# Editing a minibinder against a mouse rhodanese domain

The target is the rhodanese domain of mouse thiosulfate sulfurtransferase/rhodanese-like domain-containing protein 3.

Target sequence: NSKDIMLIDVRNTLEILEQGKIPGSINIPLDEVGEALQMNPVDFKEKYCQVKPSKSDRLVFSCLAGVRSKKAMDTAISLGFNSAQHYAGGWKEWVTYEISEEK

Starting binder: MIYYFFINLPKEGKNVSIEASSLEEAVEKILEMLKNYGEITVGLEKGNEIRRLPRLKGKSEEEIKEIIEKLIEENQ

A model of the two together, with the target as the first chain:
């Protein structure tokens, strides 16, 4: 009964490189989200190395602390991705759990 | 009532959603996933938000039940 989720980190690429990422997330910076979700599937796969999600797929957006991810979620919903959600705690919350589980 | 949980599988680099109609079903599914994957994080899907994501590595069945109960209680 599990269903796959595309976890999209909308932080800029430098943030990912310097801070780290939630395992299994793909990076689509916030200012690219609108274009990315309207891109044809071939171009999306080429640019982001993932199959472009359908409008029925579950998209979860994350960022540092929930502000950018909420904006990305709203953009996705406006484009017909009505199951879009966001991880409100973001990278800031995630690292509190990762520190307790170092290596 | 149906609960939806966001599951991050850090060793697999994957994210999935699971559903459960009761606390007992949720605990059973999450324990099976933990056995299969070794470590997972779990968050409750509430509307457009996913909240928390505590890590479940190395926890007992009773501890996991308490964590899931707390997720449900805190995110009502």
């Amino acid at each position: 009964n599990s269903k796959d989720i595309m976890l999209i980190d909308v932080r800029n690429t430098l943030e990912i490189l310097e801070q780290g990422k939630i395992p299994g997330s793909i990076n689509i910076p916030l200012d690219e989200v609108g274009e990315a979700l309207q891109m044809n599937p071939v171009d999306f796969k080429e640019k982001y190395c993932q199959v472009k999600p359908s409008k029925s797929d579950r998209l979860v957006f994350s960022c540092l602390a929930g502000v950018r991810s909420k904006k990305a979620m709203d953009t996705a919903i406006s484009l017909g991705f009505n199951s879009a959600q966001h991880y409100a705690g973001g990278w800031k919350e995630w690292v509190t759990y990762e520190i307790s589980e170092e290596k | 009532m149906i609960y939806y949980f966001f599951i991050n599988l850090p060793k697999e680099g994957k994210n999935v959603s699971i559903e459960a109609s009761s606390l007992e079903e949720a605990v059973e599914k999450i324990l099976e996933m933990l056995k299969n994957y070794g470590e997972i994080t779990v968050g409750l899907e509430k509307g457009n938000e996913i909240r928390r994501l505590p890590r479940l590595k190395g926890k007992s069945e009773e501890e996991i039940k308490e964590i899931i109960e707390k997720l449900i209680e805190e995110n009502q």

All structures and outcomes here are computed predictions, untested by experiment.

## The first strands and the loop after strand 4

Step 1 makes the binder edits Phe6→Trp, Asn8→Tyr and Arg55→Met. In strand 1, Phe6 touches target Ile5, Leu7 and Val60, while Asn8 meets target Pro23 and Trp94; the loop residue Arg55 lies against target Glu101. Predicted binding is greatly reduced. No reliable complex emerges, so no single edit can be blamed.

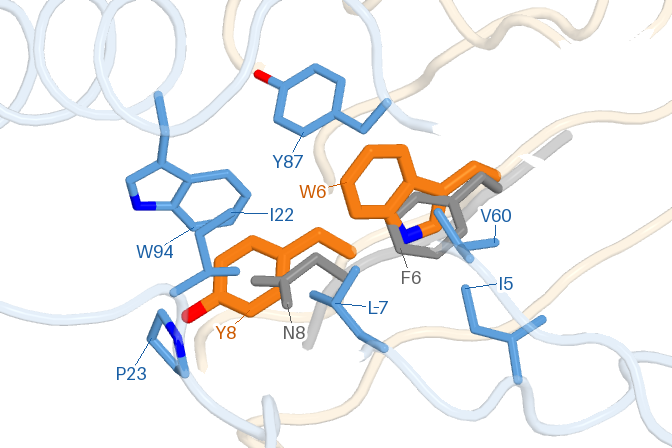
Phe6→Trp and Asn8→Tyr, with old side chains gray, new ones orange, and target residues including Ile5, Pro23 and Trp94 blue. These views use one predicted model apiece and draw its polar contacts as dashes; some don't hold up in repeat predictions, and the text doesn't count them.

Step 2 pairs Val16→Ile with Arg55→Pro. Val16, in strand 2, touches target Ser2 and Lys3, and Arg55 touches target Glu101. The pair is predicted to be helpful and becomes the running best. Ile16 keeps the Ser2 contact, Pro55 adds target Tyr97, and binder Arg52 settles against target Tyr87, Trp94 and Tyr97. Proline may stiffen the loop beside these aromatic rings, though its effect is not isolated.

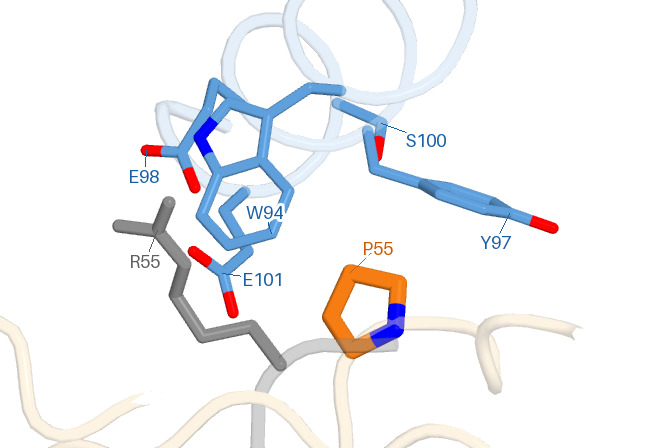
Arg55→Pro beside target Trp94, Tyr97 and Glu101.

## Strand 2 and strand 4

Step 3 tries Asn15→Asp and Leu53→Pro. Asn15 pairs its backbone with target Ile5 and rests on target Ile5 and Leu7; the loop residue Leu53 grazes target Tyr97. The design ranks far worse, with no dependable binding arrangement. A charge beside hydrophobic side chains could be costly, as could a proline distorting the loop.

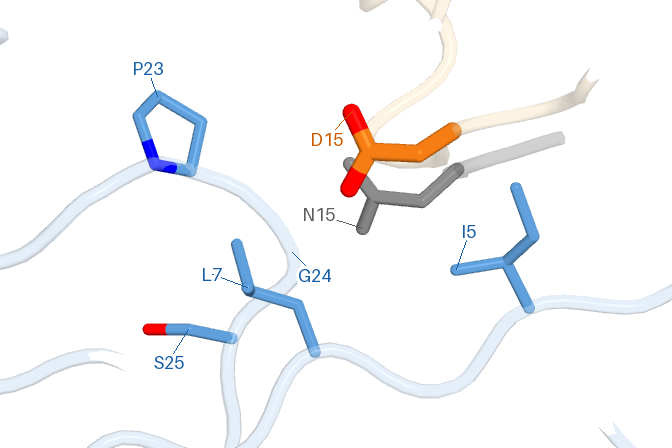
Asn15→Asp near target Ile5, Leu7 and Pro23.

Step 4 combines Asn15→Ile, beside target Ile5 and Leu7, with Ile50→Pro and Arg52→Ile in strand 4. Ile50 touches target Val60 and Gln85 and pairs with the backbone of target His86, while Arg52 covers the target's aromatic patch. The predicted effect is strongly negative, and the binder's placement becomes uncertain. Proline lacks an amide hydrogen and fits strands poorly, making lost backbone pairing one plausible cause.

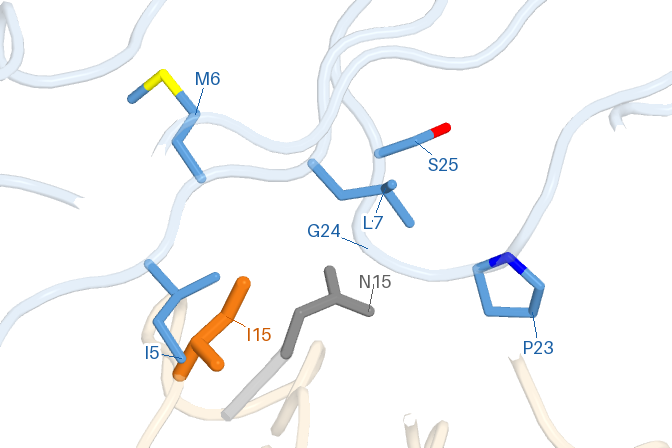
Asn15→Ile near target Ile5, Leu7 and Gly24.

Step 5 brings Asn15→Tyr, again at target Ile5 and Leu7, and Glu45→Ser. Glu45, in strand 3, forms a salt bridge with target Arg58 and a hydrogen bond with target Gln85. Predicted binding is reduced. Tyr15 adds contacts with target Pro23 and Gly24, but binder Asn8 loses its hold and Ser45 only brushes Gln85. These losses, including the salt bridge, may outweigh the gains.

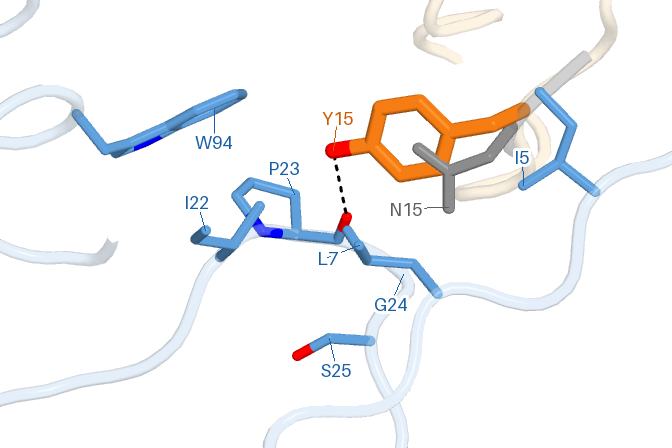
Asn15→Tyr among target Ile5, Leu7, Pro23 and Gly24.

In step 6, Asn15→Met and Arg52→Ala replace the side chains lying on target Ile5 and Leu7 and on the aromatic patch, respectively. Together they are predicted to be very harmful. The binder shifts: Ala52 meets target Tyr87 and Trp91, and binder Met15 and Ser17 both lose their backbone pairing. Loosening of strand 2 probably contributes.

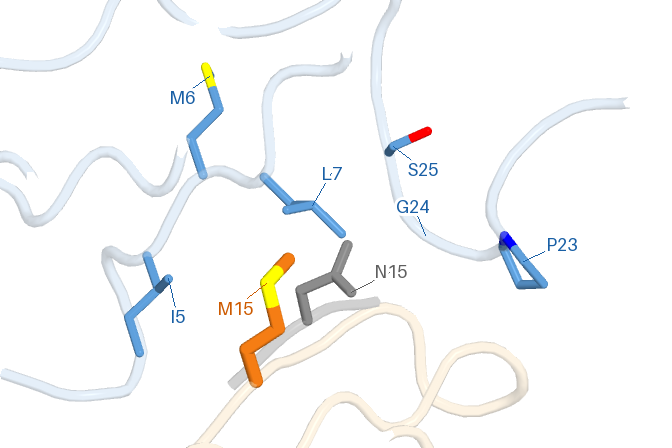
Asn15→Met beside target Ile5, Leu7 and Pro23.

Step 7 makes Ser17→Ala, Leu53→Met and Pro55→Val. Ser17 pairs with the backbone of target Lys3, touches target Ile5 and hydrogen-bonds to target Arg58; the other two sit by target Tyr97. The result ranks far worse. Ala17 keeps only Ile5, and Met53 takes over target Tyr87 and Trp94 from binder Arg52. The new packing seems a poor trade for the lost hydrogen bonds and arginine contacts.

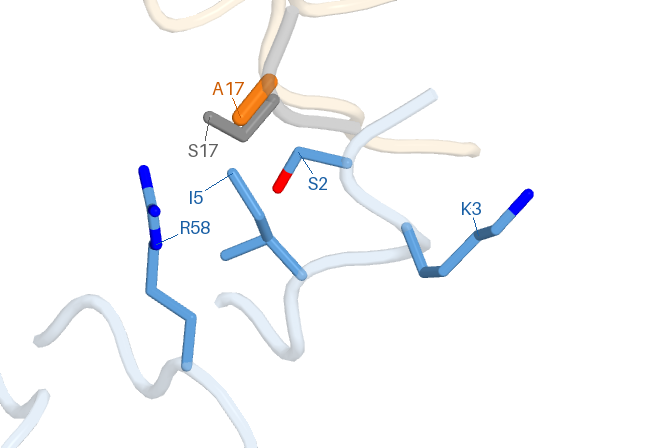
Ser17→Ala with target Lys3, Ile5 and Arg58.

## The sheet face and the aromatic patch

Step 8 introduces Phe6→Trp and Ile50→Met. In the running best, Phe6 touches only target Ile5, while Ile50 meets target Val60, Gln85 and His86. Predicted binding is improved, and both edits carry forward. Trp6 spans target Ile5, Leu7, Tyr87 and Trp94, whereas Met50 gives up Gln85. The larger ring probably helps by bridging aliphatic and aromatic surfaces. Step 1 included the same tryptophan, so an edit's company and background matter.

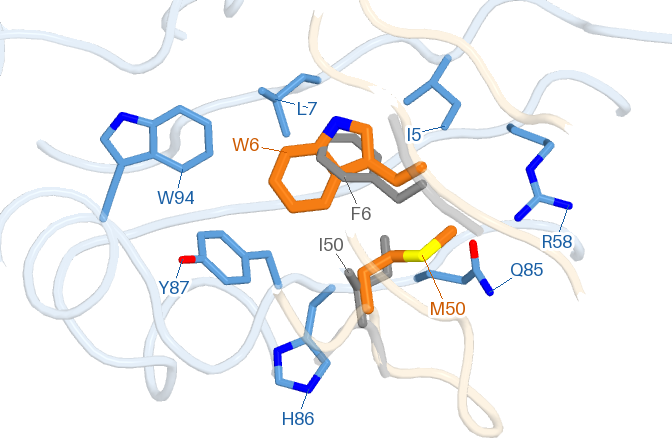
Ile50→Met and Phe6→Trp with target Ile5, Leu7, His86, Tyr87 and Trp94.

Step 9 tests Tyr4→Gln, Arg52→Tyr and Pro55→Asp. Binder Tyr4 skims target Arg58, Arg52 lies on the aromatic patch, and Pro55 touches target Tyr97 and Glu101. The predicted effect is sharply negative. Gln4 hydrogen-bonds to Arg58 and Tyr52 still covers the patch, but Asp55 puts a negative charge beside Glu101. Repulsion is a likely contributor.

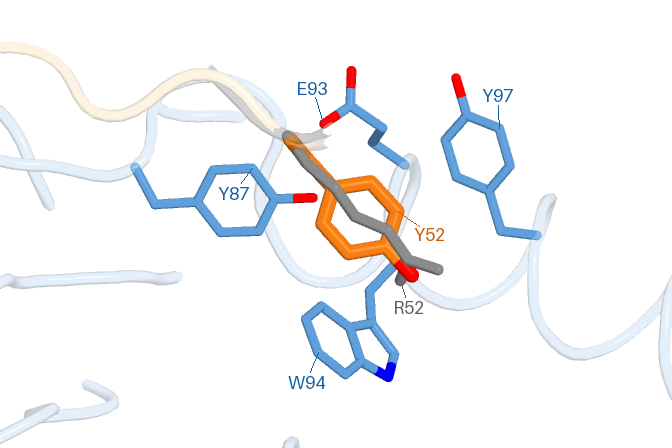
Arg52→Tyr against target Tyr87, Glu93, Trp94 and Tyr97.

Step 10 applies Thr41→Ala, Glu49→Val and the reversion Met50→Ile. Thr41, in strand 3, touches target Trp94; Glu49 grazes target His86 and Ala88; Met50 meets target Val60 and His86. This design ranks better and becomes the running best. Ala41 and Val49 keep similar contacts, while Ile50 regains target Gln85 and adds a backbone hydrogen bond to Ala88. Valine and isoleucine are β-branched and favor strands, so they may steady the pairing of strand 4.

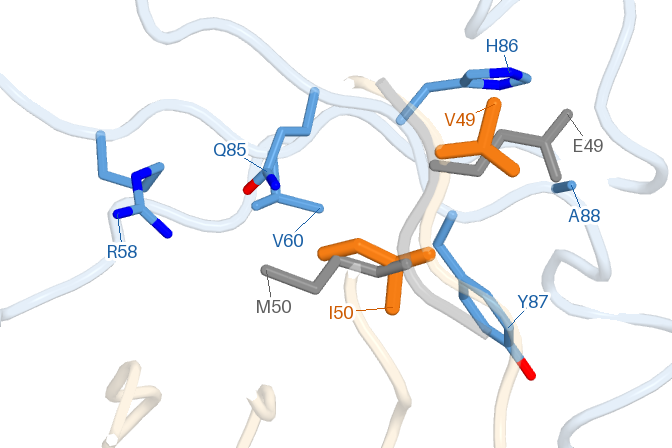
Met50→Ile and Glu49→Val along target Val60, Gln85, His86 and Ala88.

Step 11 makes Asn15→Gly and Ile18→Pro in strand 2. Asn15 by now hydrogen-bonds to the backbone of target Pro23 as well as meeting target Ile5 and Leu7; Ile18 hardly reaches target Asn1 and Ser2. Predicted binding falls steeply. Gly15 retains only its backbone bond to Ile5, and Pro18 touches Ser2. Both new residues are poor strand formers, which may compound the lost contacts.

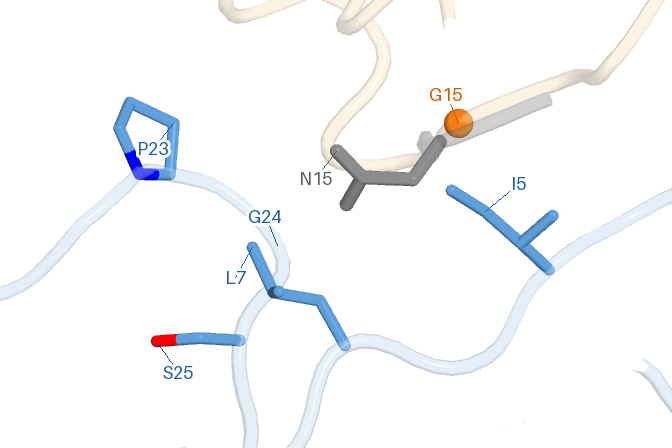
Asn15→Gly opposite target Ile5, Leu7 and Pro23.

Step 12 joins Ala41→Ile with Arg52→Glu. Ala41 touches target Trp94, and Arg52 now supplements its aromatic contacts with a salt bridge to target Glu98. The pair is predicted to be very harmful, leaving no trustworthy complex. Glutamate may be repelled by Glu98, and isoleucine may crowd Trp94.

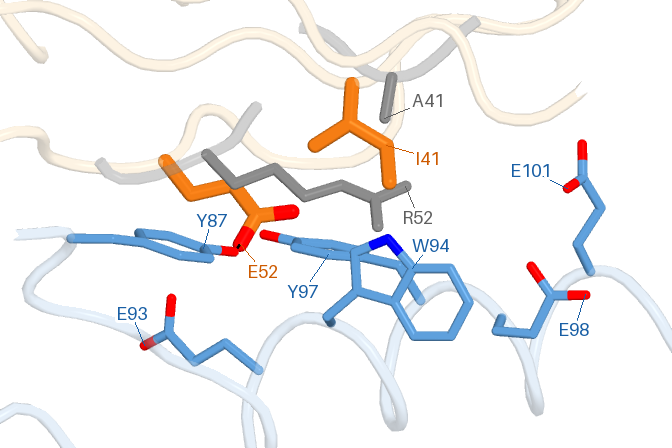
Arg52→Glu and Ala41→Ile near target Tyr87, Trp94, Tyr97 and Glu98.

## The loops and the polar rim

Step 13 tries Pro10→Leu and Glu19→Asn. The loop residue Pro10 rests on target Pro23, and Glu19 just reaches target Asn1. Predicted binding is essentially unchanged, so the running best stays. Leu10 touches target Trp94 instead, and Asn19 remains marginal, suggesting some tolerance at these positions.

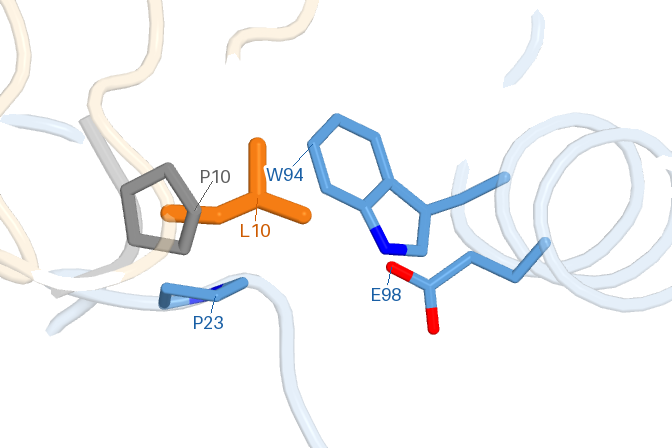
Pro10→Leu with target Pro23, Trp94 and Glu98.

Step 14 consists of Asn8→Asp and Glu45→Gln. Asn8 hydrogen-bonds to the backbone of target Pro23 and touches target Trp94; Glu45 engages target Arg58 and Gln85. The design ranks worse. The Trp94 and Gln85 contacts survive, but the Pro23 bond and the salt bridge go. Similar shape is apparently not enough: aspartate cannot donate to a backbone carbonyl, and glutamine has no charge to offer arginine.

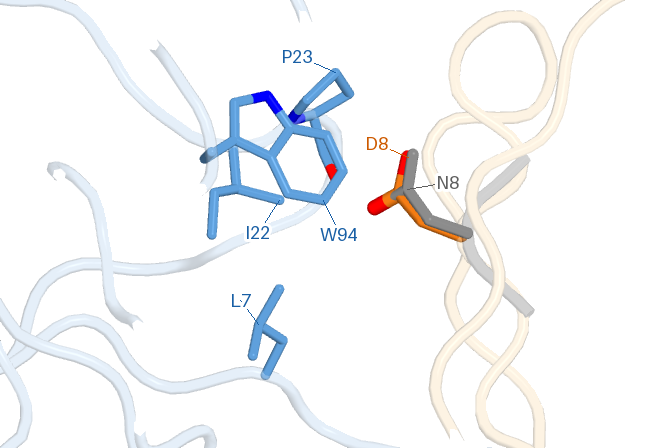
Asn8→Asp beside target Leu7, Pro23 and Trp94.

Step 15 couples Asn15→Gly with Asn48→Arg. Asn15 meets target Ile5, Leu7 and Pro23, while the loop residue Asn48 touches target Met73 and pairs with the backbone of target His86. Predicted binding is much reduced. Arg48 adds target Ile77, Asn82 and Ala84, yet Gly15 again keeps only its backbone bond. The parallel with step 11 points toward the glycine, without isolating it.

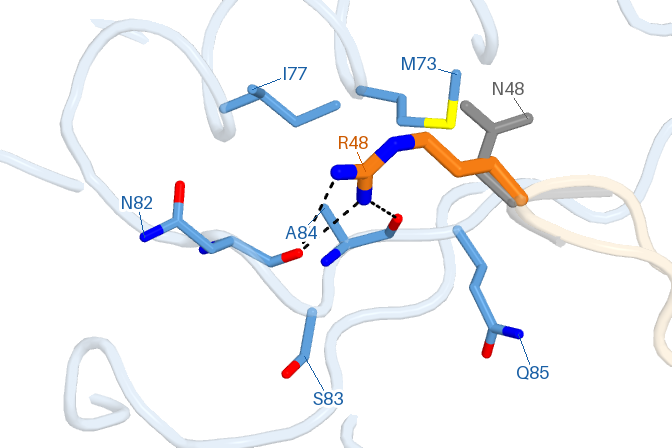
Asn48→Arg near target Met73, Ile77, Asn82 and Ala84.

Step 16 makes Ile16→Trp and Arg52→Tyr. Ile16 lightly brushes target Ser2 through Ile5, and Arg52 holds the aromatic patch and target Glu98. The predicted effect is strongly negative. Trp16 gains no firm contact, and Tyr52 keeps target Tyr87 and Trp94 but loses Tyr97 and the salt bridge. A ring seems a poor substitute for arginine's reach and charge.

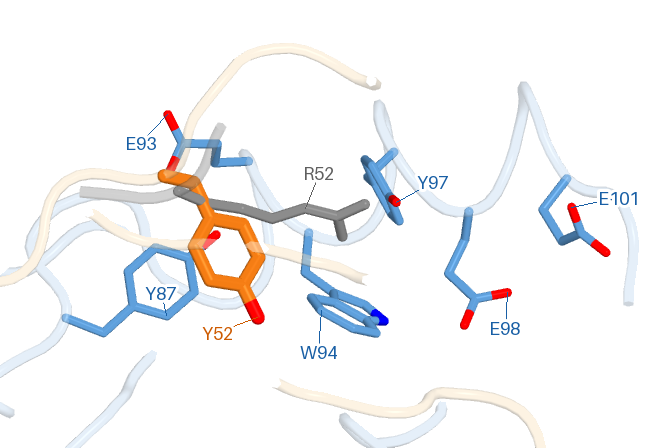
Arg52→Tyr with target Tyr87, Trp94, Tyr97 and Glu98.

In step 17, Ile16→Lys and Leu53→Tyr replace residues that only graze the target's N-terminal segment and its Tyr97, respectively. The design ranks far worse. Lys16 gains a salt bridge to target Asp4 and rests on target Ser2, while Tyr53 stays peripheral. The contacts do not explain this result.

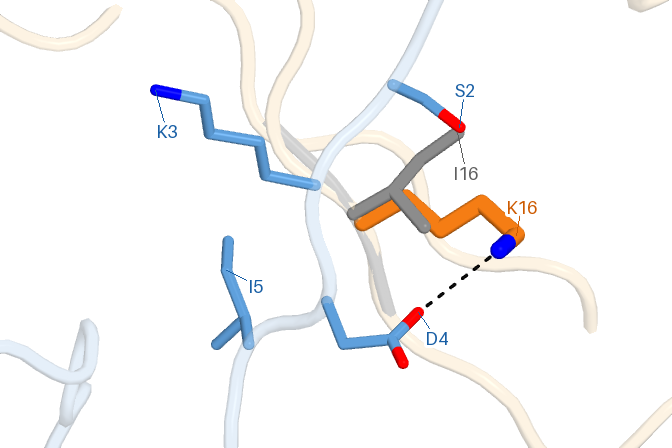
Ile16→Lys alongside target Ser2, Lys3, Asp4 and Ile5.

Step 18 revisits those lightly engaged positions with Ile16→Val and Leu53→Ile, and adds Asn48→Ser where asparagine meets target Met73 and His86. The combination is predicted to be harmful. Ser48 keeps both partners, Val16 touches target Ser2 and Lys3, and Ile53 still skims target Tyr97. No lost contact accounts for the decline.

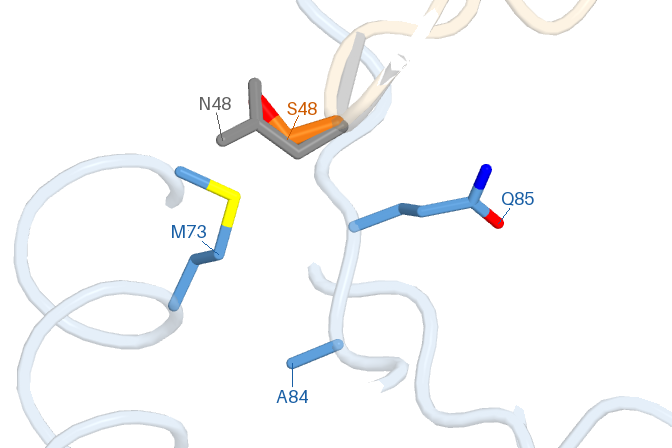
Asn48→Ser beside target Met73, Ala84 and Gln85.

Step 19 combines Lys14→Tyr, Asn48→Tyr and Arg52→Val. Lys14 grazes target Asp4, Asn48 meets target Met73 and His86, and Arg52 spans the aromatic patch to target Glu98. Predicted binding is greatly reduced. Tyr14 finds no stable partner, Tyr48 adds target Ile77, and Val52 loses target Trp94 and the salt bridge. Losing the arginine is again a likely cost.

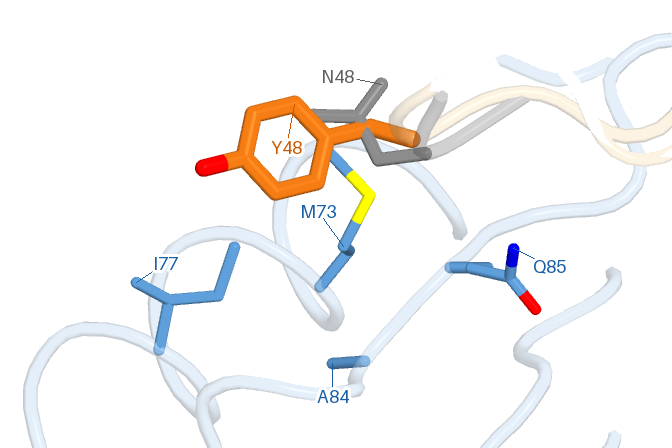
Asn48→Tyr near target Met73, Ile77 and Gln85.

## The whole interface

The best design overall comes from step 10 and ranks far better than the start. It carries Phe6→Trp, Val16→Ile, Thr41→Ala, Glu49→Val and Arg55→Pro.

Final binder: MIYYFWINLPKEGKNISIEASSLEEAVEKILEMLKNYGEIAVGLEKGNVIRRLPPLKGKSEEEIKEIIEKLIEENQ

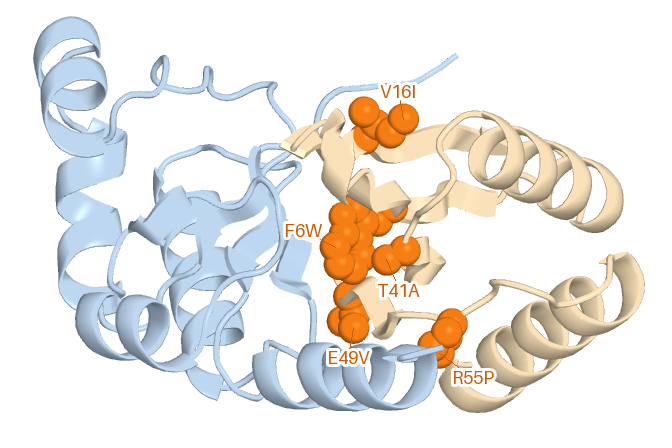
The final complex, with the target pale blue, the binder pale orange and side chains that differ from the start as orange spheres.

The predictions favor a binder that pairs backbones with the target in two places: binder Asn15 and Ser17 with target Ile5 and Lys3, and binder Asn48 and Ile50 with the target's His86 to Ala88 stretch. They also favor covering the aromatic patch, with a large ring at binder position 6, a small residue at 41, proline at 55, and an arginine at 52 that reaches target Glu98. β-branched residues appear to suit binder positions 49 and 50. Asparagines at 8 and 15 supply hydrogen bonds to target Pro23, and glutamate at 45 complements target Arg58.

Because the edits come in groups, each preference is an inference. The predictions argue against glycine or proline in the pairing strands, acidic side chains near target Glu98 and Glu101, and replacing binder Asn15 or Arg52, even when the new design gains contacts elsewhere.